The binder covers a largely hydrophobic surface of integration host factor subunit beta from Verrucomicrobiota, running from the target's N-terminal helices across its strands to a later helix.

Target sequence: MPNITKRELAAQIADELNRNGRNLNQLDIVEILQVIVREVTRSLASGKHVMLRNFGVFHIHHSKAKIGRNPKDPAKIVPIPSRPVVKFRPGKELKESMANSNIRRLPVKRMSKSAKKSPAK

The starting design is a minibinder of 67 residues in three helices: SSDDRIIEQMLLAAAALEIAARNGDKEQARLLLDYITGLAEQSDSDNEIIRRLLKIARKIYEEAENS

Predicted structure:
Amino acid sequence: MPNITKRELAAQIADELNRNGRNLNQLDIVEILQVIVREVTRSLASGKHVMLRNFGVFHIHHSKAKIGRNPKDPAKIVPIPSRPVVKFRPGKELKESMANSNIRRLPVKRMSKSAKKSPAK
Amino acid sequence: SSDDRIIEQMLLAAAALEIAARNGDKEQARLLLDYITGLAEQSDSDNEIIRRLLKIARKIYEEAENS
């Protein structure tokens, strides 16, 4: 299976945006992010691997079929079929960076001020 | 700018965060959000791109928490 590097992925994204007539100097960050996710998903769905050295691996996982409910209409049962989903597995080096990123300087539970007095159940 | 490496790392981590969020992998999504936050703090500037990236990452995570 061919592998795609970060630089190759960026080039594919830029080429796609240029073919659609988008001016890269005016490209919104949100659109860039959405294109990245879309191209990773398409590459995996076509049978390619997306392994980014020193970062991690995007891979296909087949979810199990389930029964769901629409949150806007909970009385309605919605079957959820099994389908391929993209997952990300961080590589060893990224895992170590995430553990050492000084995340503990931002006490996340204490920054949840809602837990103190808004309708915190 | 001197923040280009930070922005590249934030973009990749945000893409991974979006995927983790879509999959309901809240632990991975949380770790990726915290990583992105730490990258943004390493920036010494009022870089608008970094601030928008952090805001987008938080919104992705919050939407996953609410679904």

In the starting model, binder helix 1 lies against the target's Leu33, Ile36, Phe55, Phe58 and Phe88. Helix 2 reaches target Leu94 and Met98, and helix 3 rests on target Ile29 and Val30. All structures here are computed rather than measured, and every verdict on binding is a prediction drawn from a modelled interface.

Let's talk about R52N. It is predicted to help binding. In helix 3, the binder's Arg52 forms a salt bridge with target Asp28 and packs on Ile29. Asn52 gives up the bridge but keeps Ile29, meets Gln26 and hydrogen-bonds to the backbone of target Leu24. Elsewhere, binder Leu32 gains target Phe88 and binder Ile56 gains Gln26, while binder Ile49 leaves Ile29. A short amide may let the helix settle more comfortably than a long, flexible arginine does. This candidate becomes the working design.

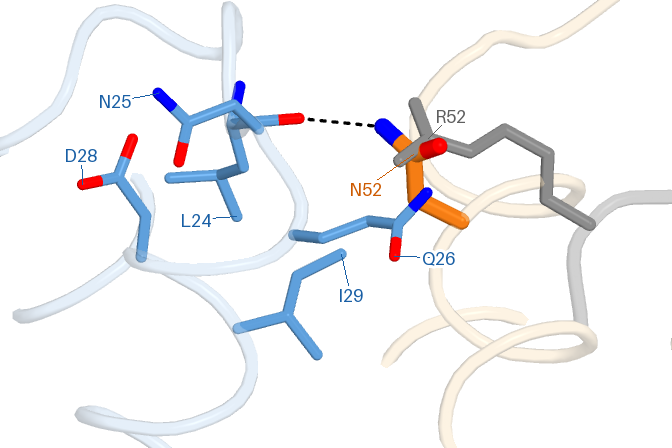
R52N beside target Leu24, Gln26, Asp28 and Ile29, with the old side chain gray, the new one orange and the target's residues blue. Dashes in these pictures mark polar contacts in a single prediction; the text follows the consensus of the predictions, so the two can differ.

Of the two, the working design and the A16L+L53E candidate, the better predicted binder is the working design, by far. Binder Ala16, in helix 1, sits against target Phe58 and Phe88, and Leu53, in helix 3, against target Ile29. The candidate has no reliable pose. Leucine may crowd the aromatic rings, and glutamate would put a charge on a nonpolar patch, but either or both could be responsible.

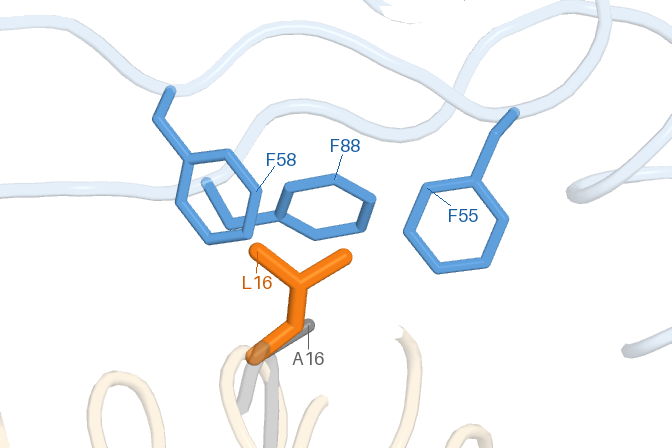
A16L laid onto the earlier design's pose, near target Phe55, Phe58 and Phe88.

The binder with D44E matches the working design in predicted binding. Neither acid makes a lasting target contact from this binder loop, so the extra methylene apparently has little to act on. Asp44 stays.

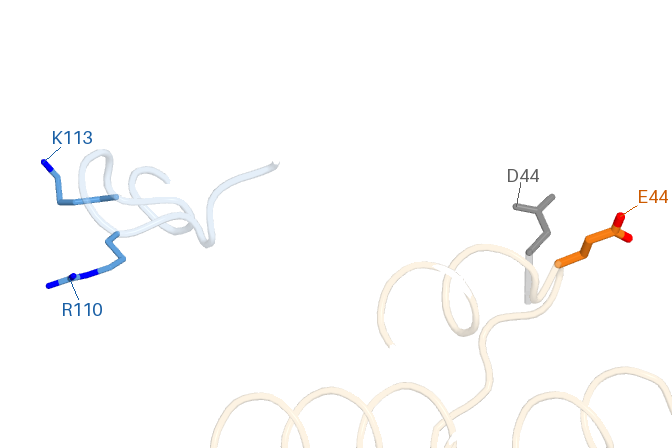
D44E with target Arg110 and Lys113.

A14G renders the binder more potent in the prediction. Ala14, in binder helix 1, packs against target Leu33, which Gly14 only grazes, and binder Leu12 loses its contact with target Leu52. Glycine usually costs helix stability, and these contacts do not explain the gain, though removing the methyl might ease a tight fit. Gly14 is carried forward.

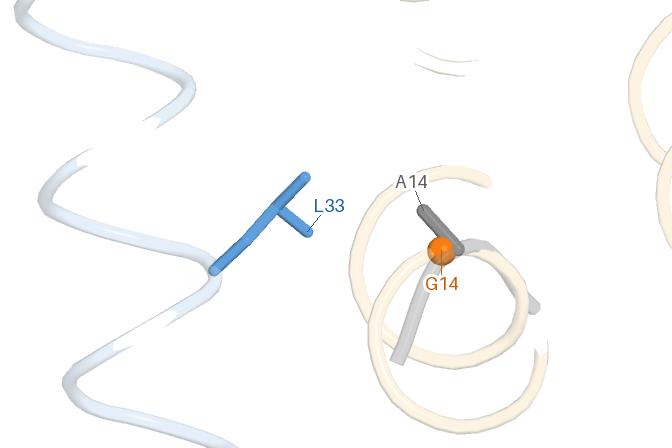
A14G next to target Leu33.

Let's talk about D4A+L31F. The pair improves predicted binding. In helix 1, Ala4 drops the salt bridge that binder Asp4 makes with target Arg22, and binder Ile7 loses target Leu17. In helix 2, Leu31 meets target Met98, whereas Phe31 spreads over Pro90, Leu94 and Met98. A broad ring suits such a nonpolar patch and plausibly drives the gain, but neither substitution is tested alone. Both join the working design.

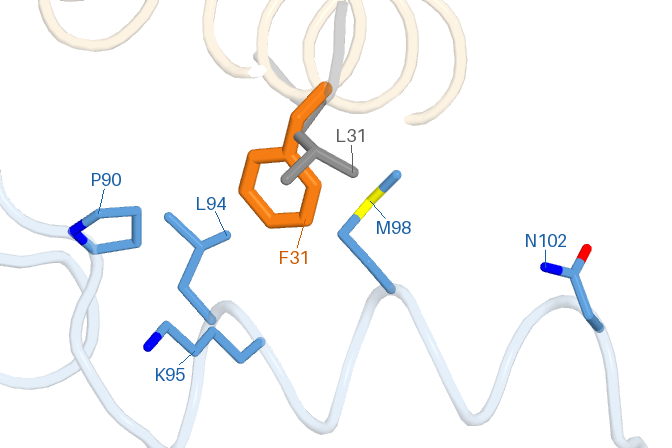
L31F among target Pro90, Leu94 and Met98.

Of the two, the working design and the K59A candidate, neither is clearly the better predicted binder. Lys59, in binder helix 3, hydrogen-bonds to target Gln26, while alanine makes no consistent contact. The bond seems to be worth little, perhaps because water can replace it. Lys59 stays.

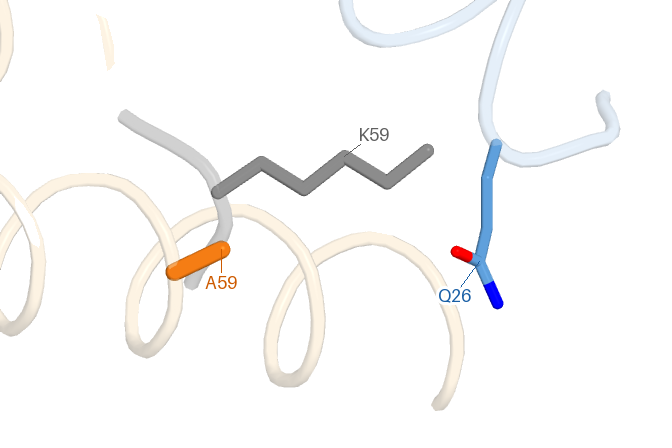
K59A near target Gln26.

The binder with N23E is expected to bind about as well as the working design. Asn23, in binder helix 1, hydrogen-bonds to the backbone of target Val86, and Glu23 simply packs on that residue. Binder Ala4 and Ile7 gain contacts around target Asn18, while binder Leu11 loses target Ile32 and binder Ile49 loses target Leu24. These shifts may cancel, and Asn23 is retained.

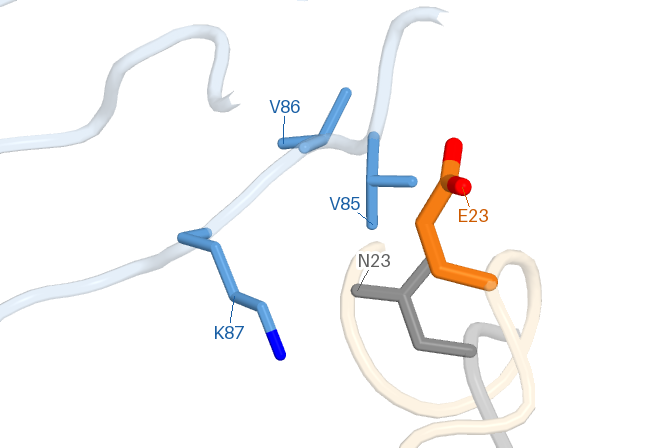
N23E alongside target Val85, Val86 and Lys87.

A16D+I19V renders the binder far less potent in the prediction, with no dependable pose. In the working design, Ala16 faces target Phe58 and Phe88, and Ile19, a turn along helix 1, touches target Val37, Phe58, Val86 and Lys87. Aspartate would bury a charge against aromatic rings, and valine would shorten a well-connected side chain. Their effects cannot be separated, and both are dropped.

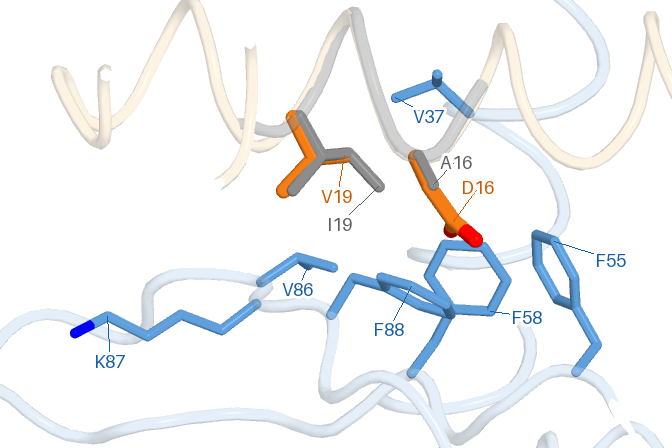
A16D+I19V laid onto the earlier design's pose, with target Val37, Phe58, Val86 and Phe88.

Let's talk about G38L+I56V. Together they are predicted to help binding. Gly38, in binder helix 2, has no stable contact, whereas Leu38 reaches target Ser101 and should also favor the helix. In helix 3, Val56 keeps the hold of Ile56 on target Gln26, Ile29 and Val30. Binder Ala4 and Ile7 gain target Asn18 and binder Glu8 gains target Ala10, while binder Leu11, Ile49 and Asn52 lose Ile32, Leu24 and Gln26, respectively. The benefit cannot be assigned to one substitution, and both are carried forward.

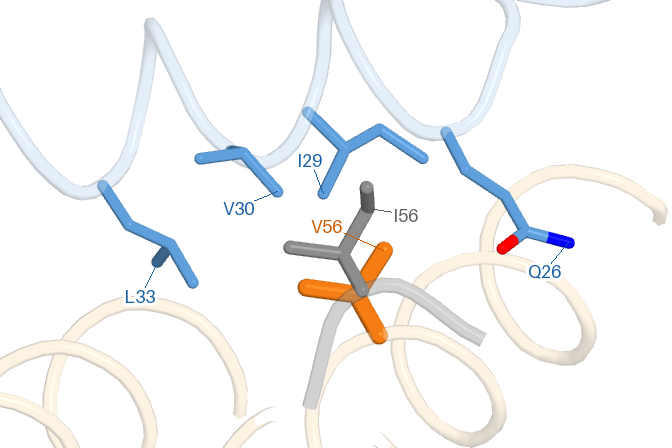
I56V with target Gln26, Ile29, Val30 and Leu33.

Of the two, the working design and the A13V candidate, the better predicted binder is the working design. Alanine and valine both contact target Phe55 from binder helix 1, so the added bulk finds no new partner. Valine's branched side chain may crowd the ring or sit less well in the helix. Ala13 stays.

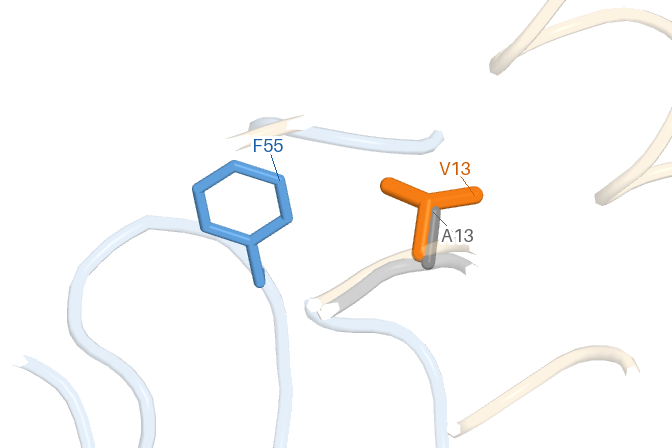
A13V against target Phe55.

The binder with R5K+Y35P falls far below the working design in predicted binding. In helix 1, Lys5 fails to keep the salt bridge between binder Arg5 and target Asp15. In helix 2, Tyr35 covers target Phe55, Leu94 and Met98, of which Pro35 retains only Met98. Binder Ile7 and Leu11 also lose contacts on the target's first helix, although binder Glu48 and Asn52 pick up target Asn23 and Gln26. Proline removes a large ring and disrupts helical hydrogen bonding, making it the likelier cause, though the lost bridge may contribute. Neither is kept.

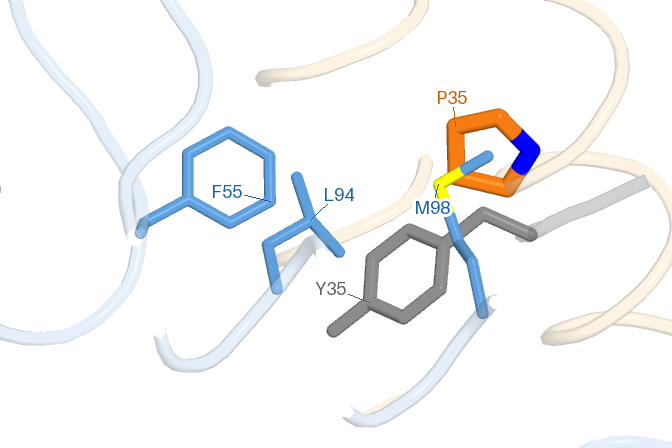
Y35P with target Phe55, Leu94 and Met98.

D34L+E48D renders the binder neither more nor less potent in the prediction. In binder helix 2, Asp34 brushes target Met98 and Ile103, while Leu34 packs properly on Ile103. In helix 3, either acid at position 48 only skims target Arg22, and binder Asn52 regains target Gln26. The added nonpolar contact brings no evident benefit, so the working design stands.

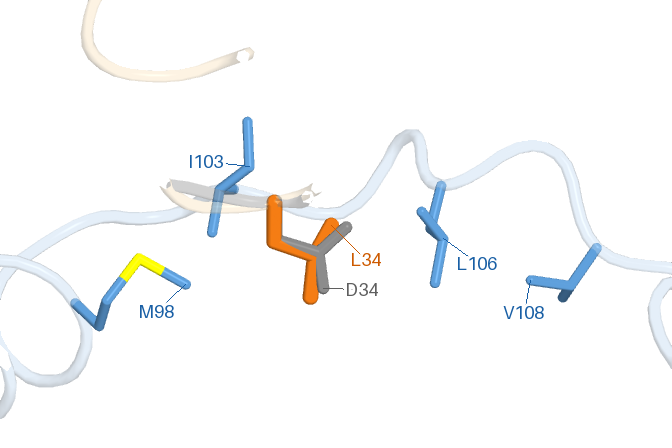
D34L near target Met98 and Ile103.

Let's talk about L38E+E48S. The pair leaves predicted binding essentially unchanged. Binder Glu38 hydrogen-bonds to target Ser101 where Leu38 packs against it, and binder Ser48 replaces a glancing contact with target Arg22 by a hydrogen bond to its backbone. Unless the substitutions offset each other, position 38 appears to accept polar and nonpolar side chains alike. Neither is adopted.

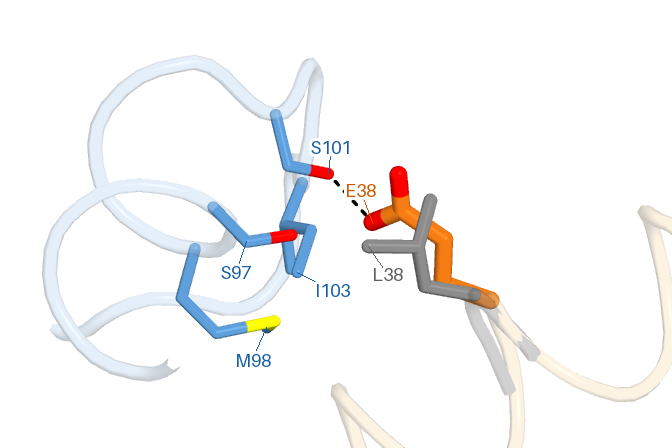
L38E beside target Ser101 and Ile103.

Of the two, the working design and the L12M+A16S candidate, the working design is predicted to bind far better. In helix 1, binder Leu12 nestles among target Arg7, Ala10, Leu52 and Phe55, and Ala16 meets Phe58 and Phe88. The candidate yields no trustworthy pose. Flexible methionine may fill the leucine's site poorly, and serine would bring a hydroxyl to a nonpolar face. Ala16 is again under suspicion, but again it is not changed alone.

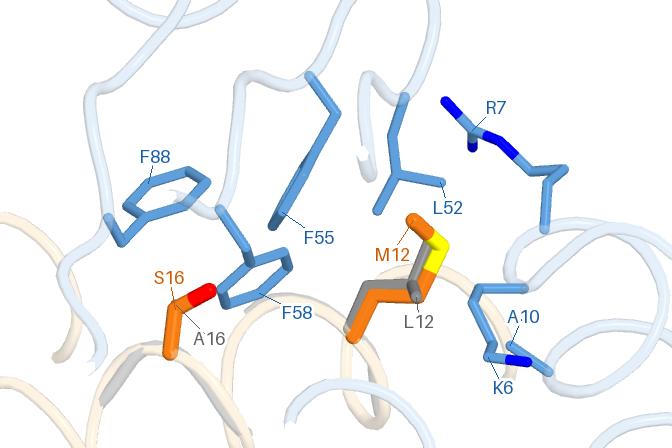
L12M+A16S laid onto the earlier design's pose, with target Leu52, Phe55, Phe58 and Phe88.

The binder with E27Q matches the working design in the prediction. Neither side chain holds a target contact from this spot in binder helix 2, which probably explains why removing the charge matters so little. Glu27 stays.

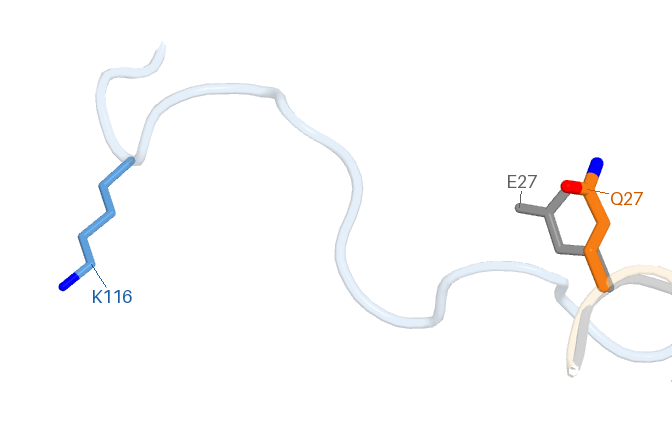
E27Q with target Lys116.

Q9D renders the binder no more and no less potent in the prediction. Gln9, in binder helix 1, lightly touches target Arg7 and Phe55, while Asp9 forms a salt bridge with Arg7. The cost of stripping water from the charges may offset their attraction. Gln9 stays.

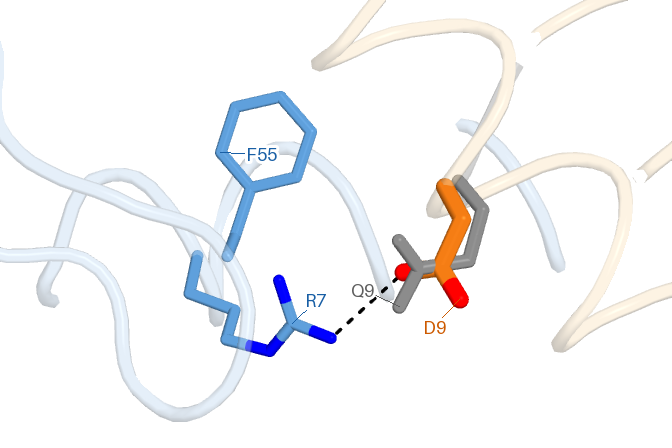
Q9D near target Arg7 and Phe55.

The best design overall carries D4A+A14G+L31F+G38L+R52N+I56V. It is predicted to bind far better than the starting design, and its interface is modelled with confidence.

Final sequence: SSDARIIEQMLLAGAALEIAARNGDKEQARFLLDYITLLAEQSDSDNEIIRNLLKVARKIYEEAENS

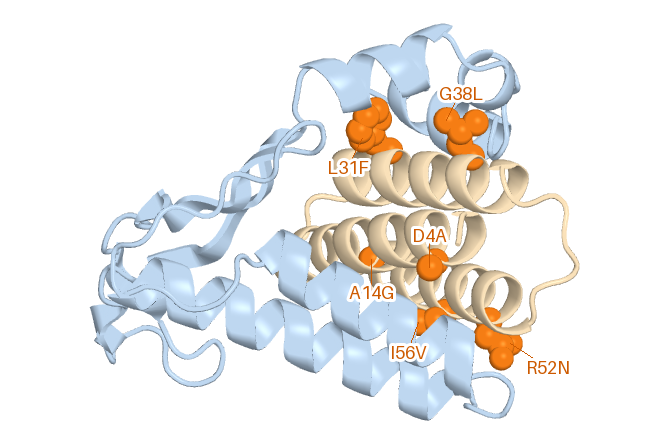
The whole final complex, with the target pale blue, the binder pale orange and the side chains that differ from the start as orange spheres.

The predictions favor a binder whose first helix fits closely against this target's nonpolar surface. Binder Leu11 covers target Ile13, Leu17 and Ile36, Leu12 covers Leu52 and Phe55, and Ile19 covers Val37, Phe58 and Val86. Among these larger side chains, small ones are preferred: alanine at 13 against target Phe55, glycine at 14 beside Leu33, and probably alanine at 16 against Phe58 and Phe88. In helix 2, the favored design places the aromatic Phe31 and Tyr35 over target Leu94 and Met98. In helix 3, it uses a short, polar Asn52 and the aliphatic Leu53 and Val56 around target Ile29.

The predictions argue against valine at binder position 13 and, on the evidence of paired substitutions, against bulk or polarity at 16, charge at 53 and proline at 35. They show little preference among the side chains tried at 9, 23, 27, 34, 44, 48 and 59. Added salt bridges and hydrogen bonds do not reliably pay, and the models appear to reward a well-fitted nonpolar core more.